How does a small helical protein grip a surface that is part grease and part charge? On this bacterial MmcQ/YjbR family DNA-binding protein, an exposed methionine and tryptophan share a site with histidines, arginines and lysines. A binder has to cover the nonpolar groups without stranding the polar ones.

Target sequence: MTADEFRNLALELPGAEERSHMDHPDFRVGGKIFATLGPGEEWGMVKLTPDQQATFVEAEPEAFEPVKGGWGLKGATRVNLDTAREPGVVRALDAAWRNTAPKSLIQKYDRR

Starting binder sequence: QNRYYRYIRELERRLRRVRNIEELEELREDIMGALIVAIYYGKGGREVIRRLIELLKEVKRRYEELEREAQ

The predicted pose of the binder on its target:
Amino acid sequence: MTADEFRNLALELPGAEERSHMDHPDFRVGGKIFATLGPGEEWGMVKLTPDQQATFVEAEPEAFEPVKGGWGLKGATRVNLDTAREPGVVRALDAAWRNTAPKSLIQKYDRR
Amino acid sequence: QNRYYRYIRELERRLRRVRNIEELEELREDIMGALIVAIYYGKGGREVIRRLIELLKEVKRRYEELEREAQ
Repeated sequence: MTADEFRNLALELPGAEERSHMDHPDFRVGGKIFATLGPGEEWGMVKLTPDQQATFVEAEPEAFEPVKGGWGLKGATRVNLDTAREPGVVRALDAAWRNTAPKSLIQKYDRR
Repeated sequence: QNRYYRYIRELERRLRRVRNIEELEELREDIMGALIVAIYYGKGGREVIRRLIELLKEVKRRYEELEREAQ
């Protein structure tokens, strides 16, 4: 998928906002980062739990891999946009959003 | 690279002006965003990473100070 497609999927989530730091976008809900896009727009990142990360990596190892280092051990997961498929990315972004969003916003989203 | 140091100086100025936990948490998140760019996307180099880590340490100290002041 393209970086623009990844960006659009992230911003469709309730309350999602884009910020830019050092010329690279991140995506926030409730003021907290749940996903990013990298330079060159070949990689994304989603903030998953370690259990969620293991599930995504096992299901699509060519698309999802742990971020290197301590953040990866806590669940931060790279998304290879060249190989990632939209259904997997939608689920990863939803999970990251749910991990990050205010509980009231999640409850509102789930009632719709 | 000069734009990265400029951004870091802006973060430092915001930290000096922070007055409450909410502003400090917003600043911490901006520092985390910059660290993702520096560490995982490989931009800015080691000195940028070091300065961002030092800022996180200062944010932690300020957080503890603000919590004590609220008691």

The binder has 71 residues and meets the target mainly through its second helix, with help from the first. Each design is compared with the parent, the best sequence so far. All structures and binding changes here are computed, and none has been checked by experiment.

## Design 1: Ala34Val

The binder's Ala34, in the second helix, only grazes the target's His21 and Met22. With valine there, the design outperforms the parent in silico. Val34 packs against His21, probably filling space that a methyl group leaves open. This becomes the parent.

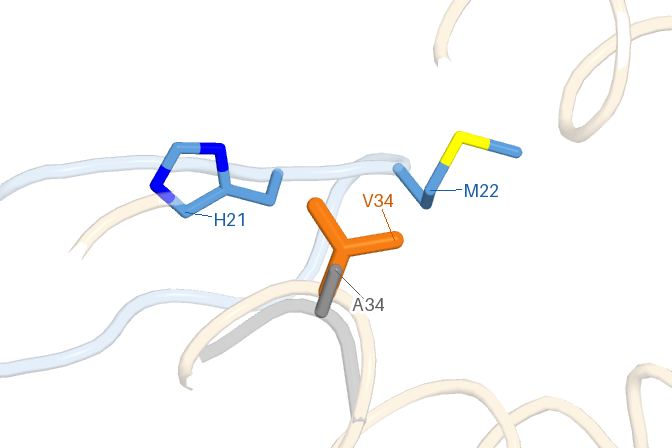
Ala34Val near the target's His21 and Met22, with the old side chain gray, the new one orange and target residues blue. The close-ups each come from a single predicted structure, whose polar contacts are dashed; a bond that most other predictions lack is treated as absent in the text.

## Design 2: Val37Glu

One turn along, the binder's Val37 rests on the target's Met22 and His24. Glutamate is predicted to impair binding severely. No reliable bound arrangement emerges, perhaps because a charge suits this sheltered spot poorly.

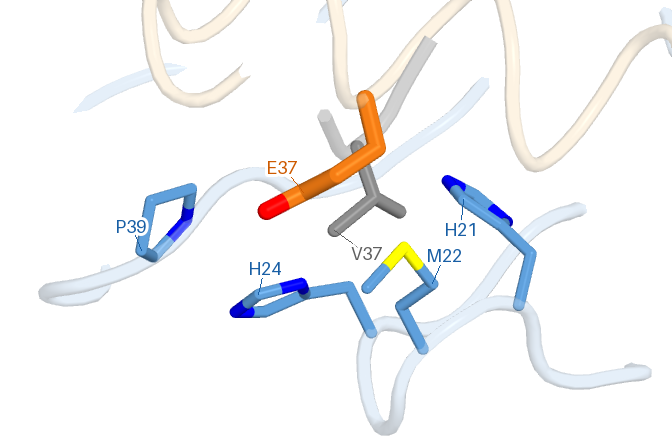
Val37Glu with the target's His21, Met22, His24 and Pro39.

## Design 3: Ile39Phe

Ile39, late in the binder's second helix, makes no consistent target contact. Phenylalanine is predicted to be deleterious. The ring only brushes the target's Trp71, while the binder's Tyr40 loses a hydrogen bond to the target's Lys68 backbone. The bulk may unsettle neighbors for little return.

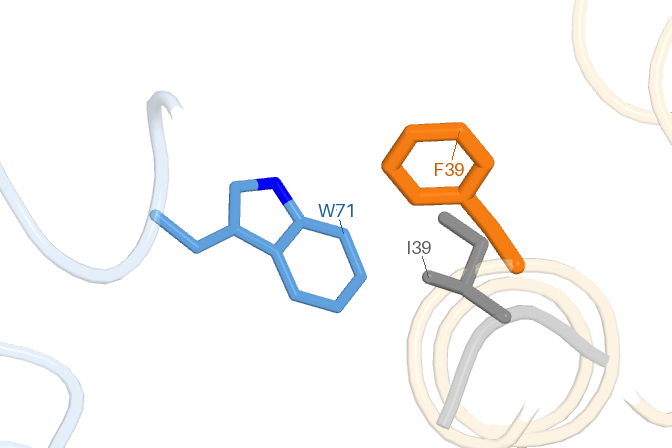
Ile39Phe beside the target's Trp71.

## Design 4: Val37Leu

Leucine lengthens the binder's Val37, which lies against the target's Met22 and His24, while keeping it nonpolar. The design underperforms by a wide margin in silico. Leu37 additionally reaches the target's His21 and Pro39, but the binder's Arg3, Tyr7 and Asp30 lose packing on Met22 or His21. A longer side chain may pry those contacts apart.

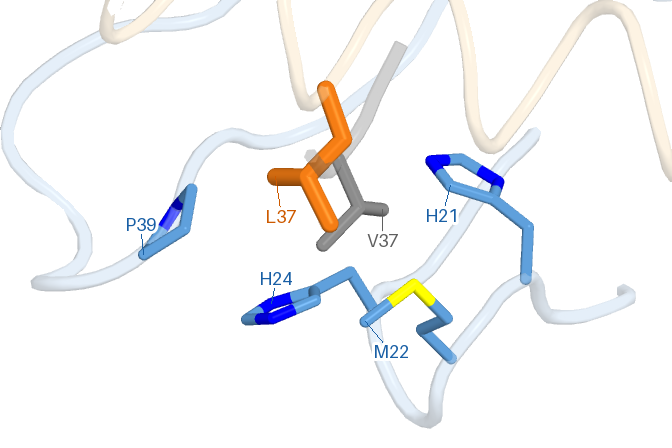
Val37Leu among the target's His21, Met22, His24 and Pro39.

## Design 5: Gly33Ala

The binder's Gly33 sits mid-helix, just skimming the target's His21, Asp26 and Ile33. Alanine is predicted to improve binding. Its methyl group packs on His21, and alanine also favors a helix more than glycine does, so both effects may contribute. The new parent carries Ala33 and Val34.

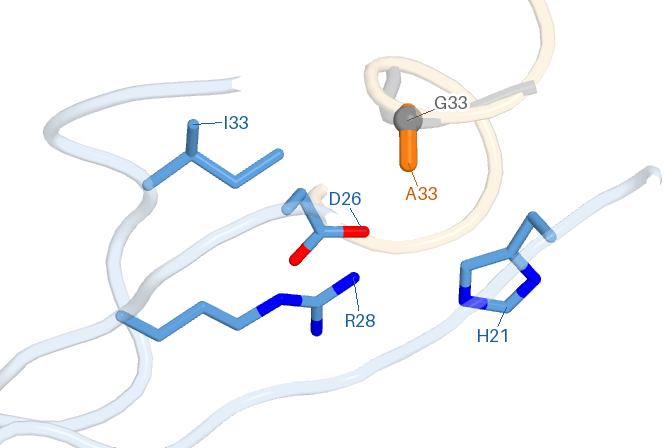
Gly33Ala with the target's His21, Asp26, Arg28 and Ile33.

## Design 6: Val37Glu

In the updated parent, Val37 still contacts the target's Met22 and His24. Predicted binding drops sharply with glutamate. This time Glu37 has a modelled position, touching both residues and hydrogen bonding to His24, though the binder's Tyr41 loses its packing on that histidine. One hydrogen bond probably cannot repay stripping water from a carboxylate.

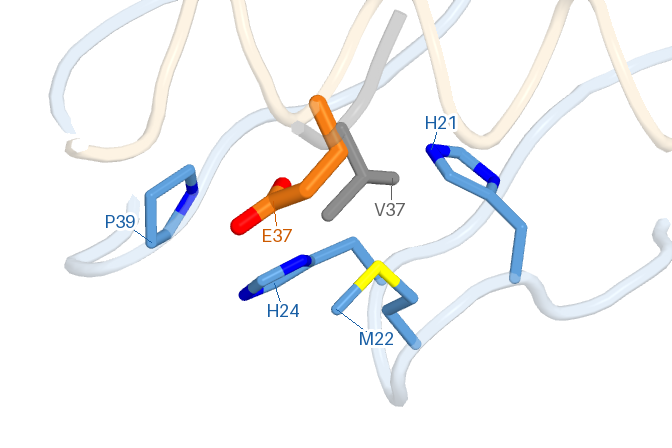
Val37Glu and the target's His21, Met22, His24 and Pro39.

## Design 7: Ile39Phe

The binder's Ile39 now packs on the target's Trp71. Swapping in phenylalanine underperforms in silico. The ring also contacts Trp71, but the binder's Tyr40 loses its bond to Lys68, and its Glu26 loses a salt bridge to the target's Arg19. Despite gains elsewhere, the larger residue seems to disturb the fit.

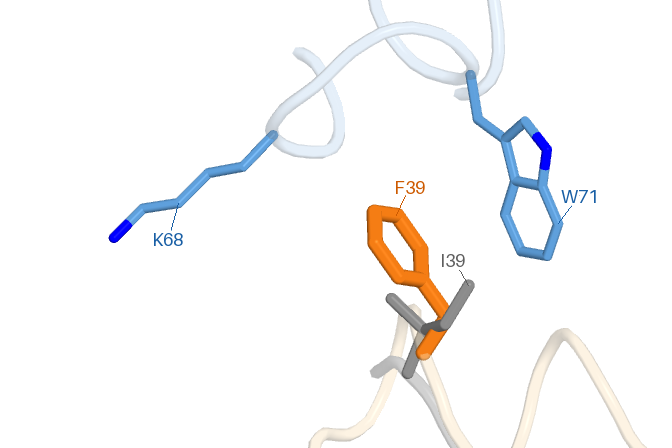
Ile39Phe near the target's Lys68 and Trp71.

## Design 8: Asp30Arg

Asp30, on the binder's second helix, packs against and hydrogen bonds to the target's His21 and forms a salt bridge with the target's Arg28. Reversing the charge is predicted to be highly deleterious. The complex cannot be modelled with confidence, plausibly because attraction to that arginine turns into repulsion.

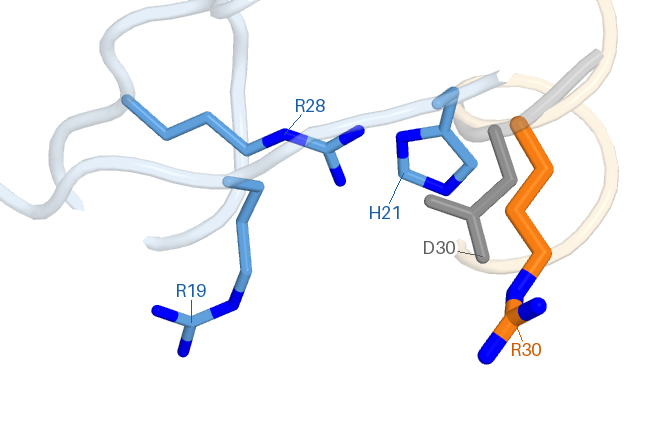
Asp30Arg with the target's Arg19, His21 and Arg28.

## Design 9: Leu35Phe

The binder's Leu35 leans on the target's Trp71. A phenylalanine replacement is predicted to impair binding. Phe35 finds no lasting contact with the target, suggesting that a rigid ring cannot follow leucine's route to the tryptophan.

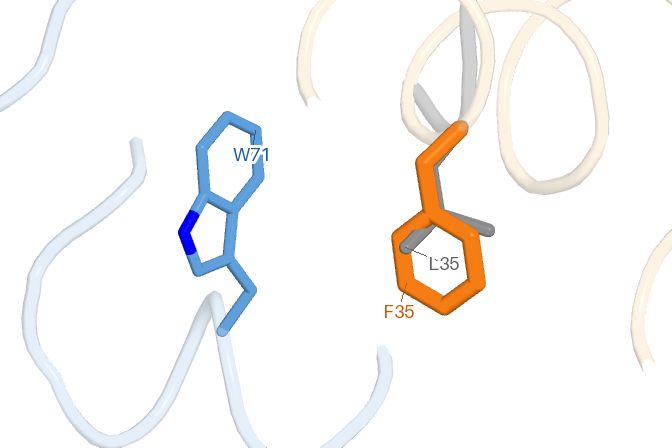
Leu35Phe beside the target's Trp71.

## Design 10: Ile39Glu

Here the binder's Ile39, in contact with the target's Trp71, becomes an acid. The design underperforms in silico. Glu39 hardly reaches Trp71, and the binder's Tyr40 again loses its bond to Lys68. Since phenylalanine also does worse, isoleucine's shape may matter alongside its nonpolar character.

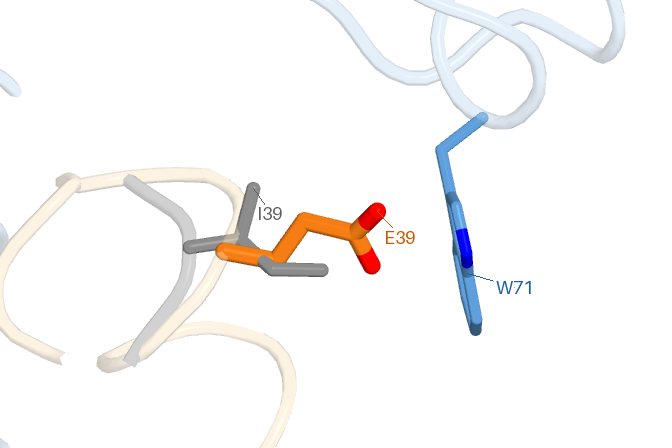
Ile39Glu near the target's Trp71.

## Design 11: Tyr4Arg

On the binder's first helix, Tyr4 covers the target's Met22. Arginine is predicted to be deleterious. It still packs there, but the binder's Arg3 and Val37 lose their hold on the methionine. A flat ring may organize this cluster better than a flexible chain.

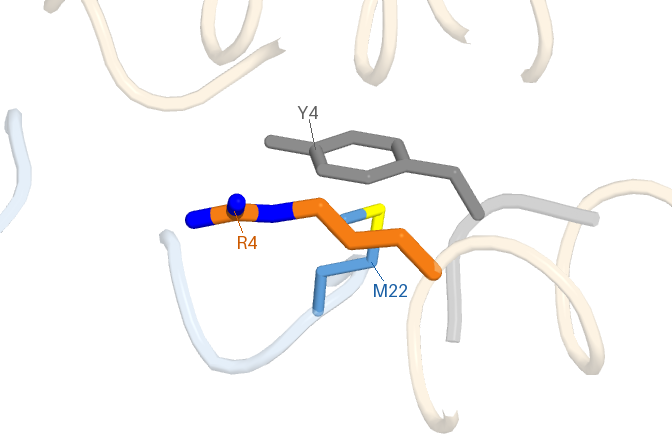
Tyr4Arg against the target's Met22.

## Design 12: Glu29Asp

The binder's Glu29 lies along the target's Arg28, Lys32 and Ile33, hydrogen bonding to the Ile33 backbone. Shortening it to aspartate is predicted to impair binding. Asp29 keeps the Ile33 contacts and gains a salt bridge to the target's Lys47, but the binder shifts, and its Asp30 and Val34 stop packing on His21. Glutamate's extra reach probably lets the helix satisfy both areas.

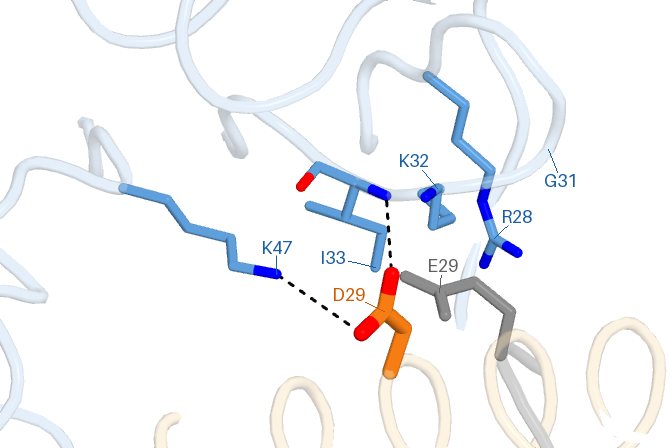
Glu29Asp with the target's Arg28, Gly31, Lys32, Ile33 and Lys47.

## Design 13: Glu29Leu

Leucine removes the carboxylate from the binder's Glu29, which touches the target's Arg28, Lys32 and Ile33. In silico, this design greatly underperforms. It yields no dependable docked structure. Leucine can neither accept the hydrogen bond from Ile33 nor complement the nearby positive charges, which likely explains the loss.

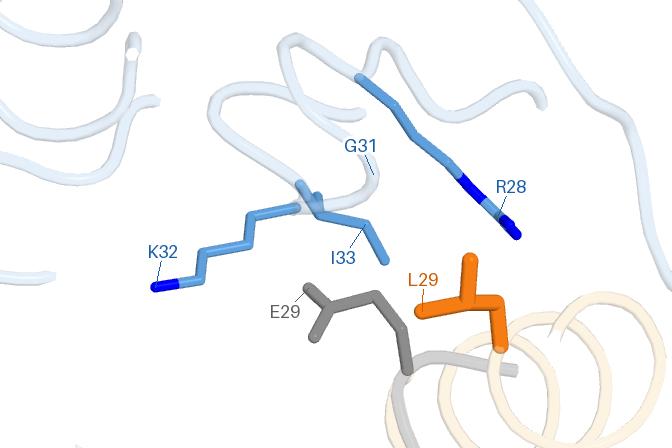
Glu29Leu with the target's Arg28, Gly31, Lys32 and Ile33.

## Design 14: Tyr41Arg

At the end of the binder's second helix, Tyr41 nestles among the target's His24, Thr36, Leu37, Gly38, Pro39 and Trp43, and hydrogen bonds to Thr36. Arginine is predicted to impair binding heavily. Arg41 holds no stable target contact, and the binder's Tyr40 comes off Trp71. The tyrosine appears to anchor this end of the helix.

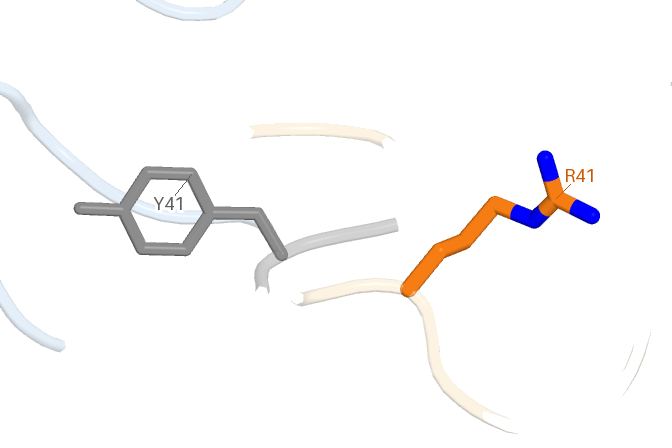
Tyr41Arg with the old binder overlaid on the new pose and no target residue near enough to draw.

## Design 15: Tyr4Met

Methionine offers a nonpolar substitute for the binder's Tyr4, which packs on the target's Met22. The replacement is predicted to be deleterious. Met4 retains that contact, so the contacts say little about why. As with arginine, the missing ring may be the cost.

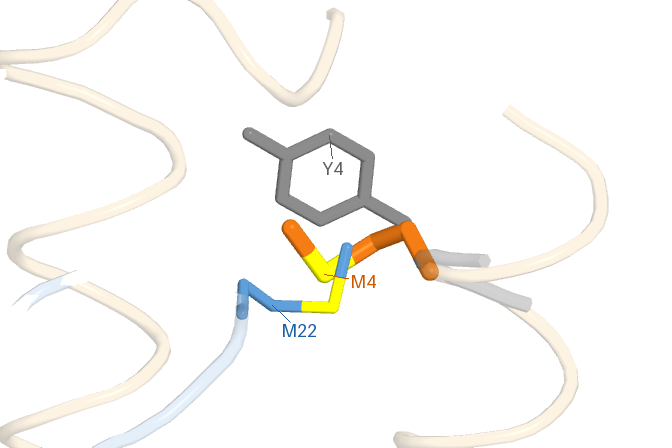
Tyr4Met against the target's Met22.

## Design 16: Tyr7Lys

One turn away, the binder's Tyr7 packs on the target's His21 and Met22. Lysine is predicted to be beneficial. Its hydrocarbon stem stays on Met22 while its amine hydrogen bonds to His21. Tyr7 made such a bond in the starting design, so the slimmer lysine may restore it beside the enlarged Val34. Lys7 joins the parent.

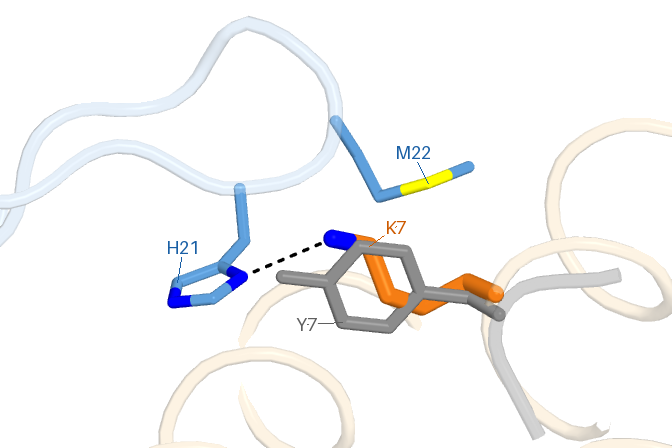
Tyr7Lys with the target's His21 and Met22.

## Design 17: Val37Glu

With Lys7 in place, the binder's Val37 continues to sit on the target's Met22 and His24. Glutamate is predicted to be strongly deleterious. No trustworthy binding geometry results, again consistent with a spot that disfavors charge.

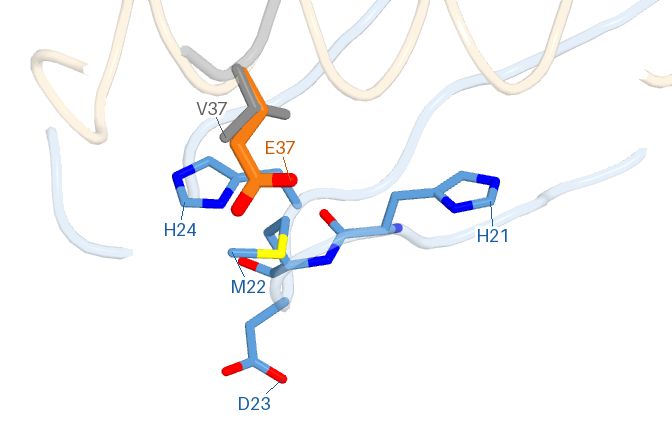
Val37Glu overlaid on the earlier design's pose, with the target's His21, Met22, Asp23 and His24.

## Design 18: Ile39Phe

In this parent, Ile39 has no persistent target contact. The phenylalanine version underperforms in silico. Phe39 merely grazes the target's Lys68, and the contacts offer no clear explanation.

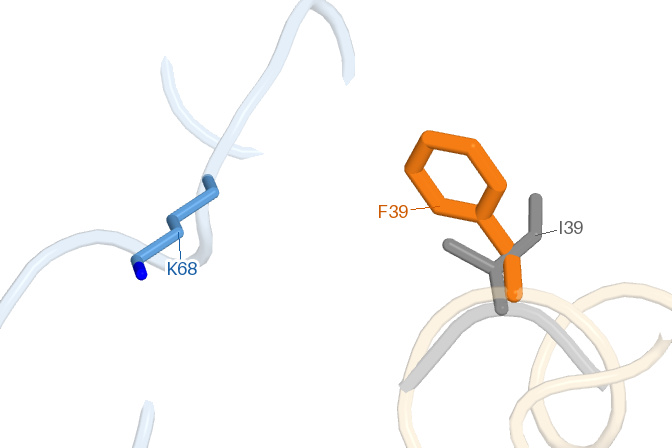
Ile39Phe near the target's Lys68.

## What this target wants

The best design is Design 16, Tyr7Lys + Gly33Ala + Ala34Val, which far outperforms the starting binder in silico and has a confidently modelled interface.

Final binder sequence: QNRYYRKIRELERRLRRVRNIEELEELREDIMAVLIVAIYYGKGGREVIRRLIELLKEVKRRYEELEREAQ

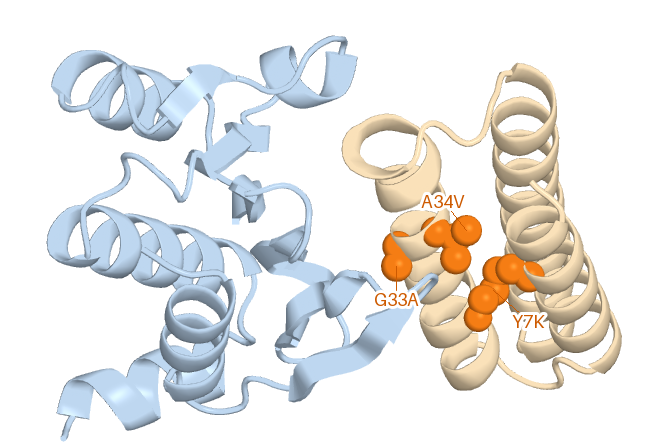
The final complex, with the target pale blue, the binder pale orange and side chains that differ from the start as orange spheres.

The predictions favor a close fit around the target's His21 and Met22. That means small nonpolar side chains at binder positions 33 and 34, lysine at 7, tyrosine at 4, and a compact valine at 37, where both extra length and negative charge are very costly.

They also favor two binder acids facing the target's basic strands: Asp30 for His21 and Arg28, and the longer Glu29 for the Ile33 backbone. Farther along, the binder's Tyr41 supplies a ring and a hydrogen bond at the target's Thr36. The binder's Leu35 packs on the target's Trp71 together with Met32, Ile36 and Tyr40, three positions left untested.

The changes to avoid, by these predictions, are removing or reversing those acidic charges, trading Tyr4 or Tyr41 for a flexible chain, adding a ring at 35 or 39, and putting an acid at 39. Extra contacts at one position are a poor bargain when the rest of the binder must give up its own.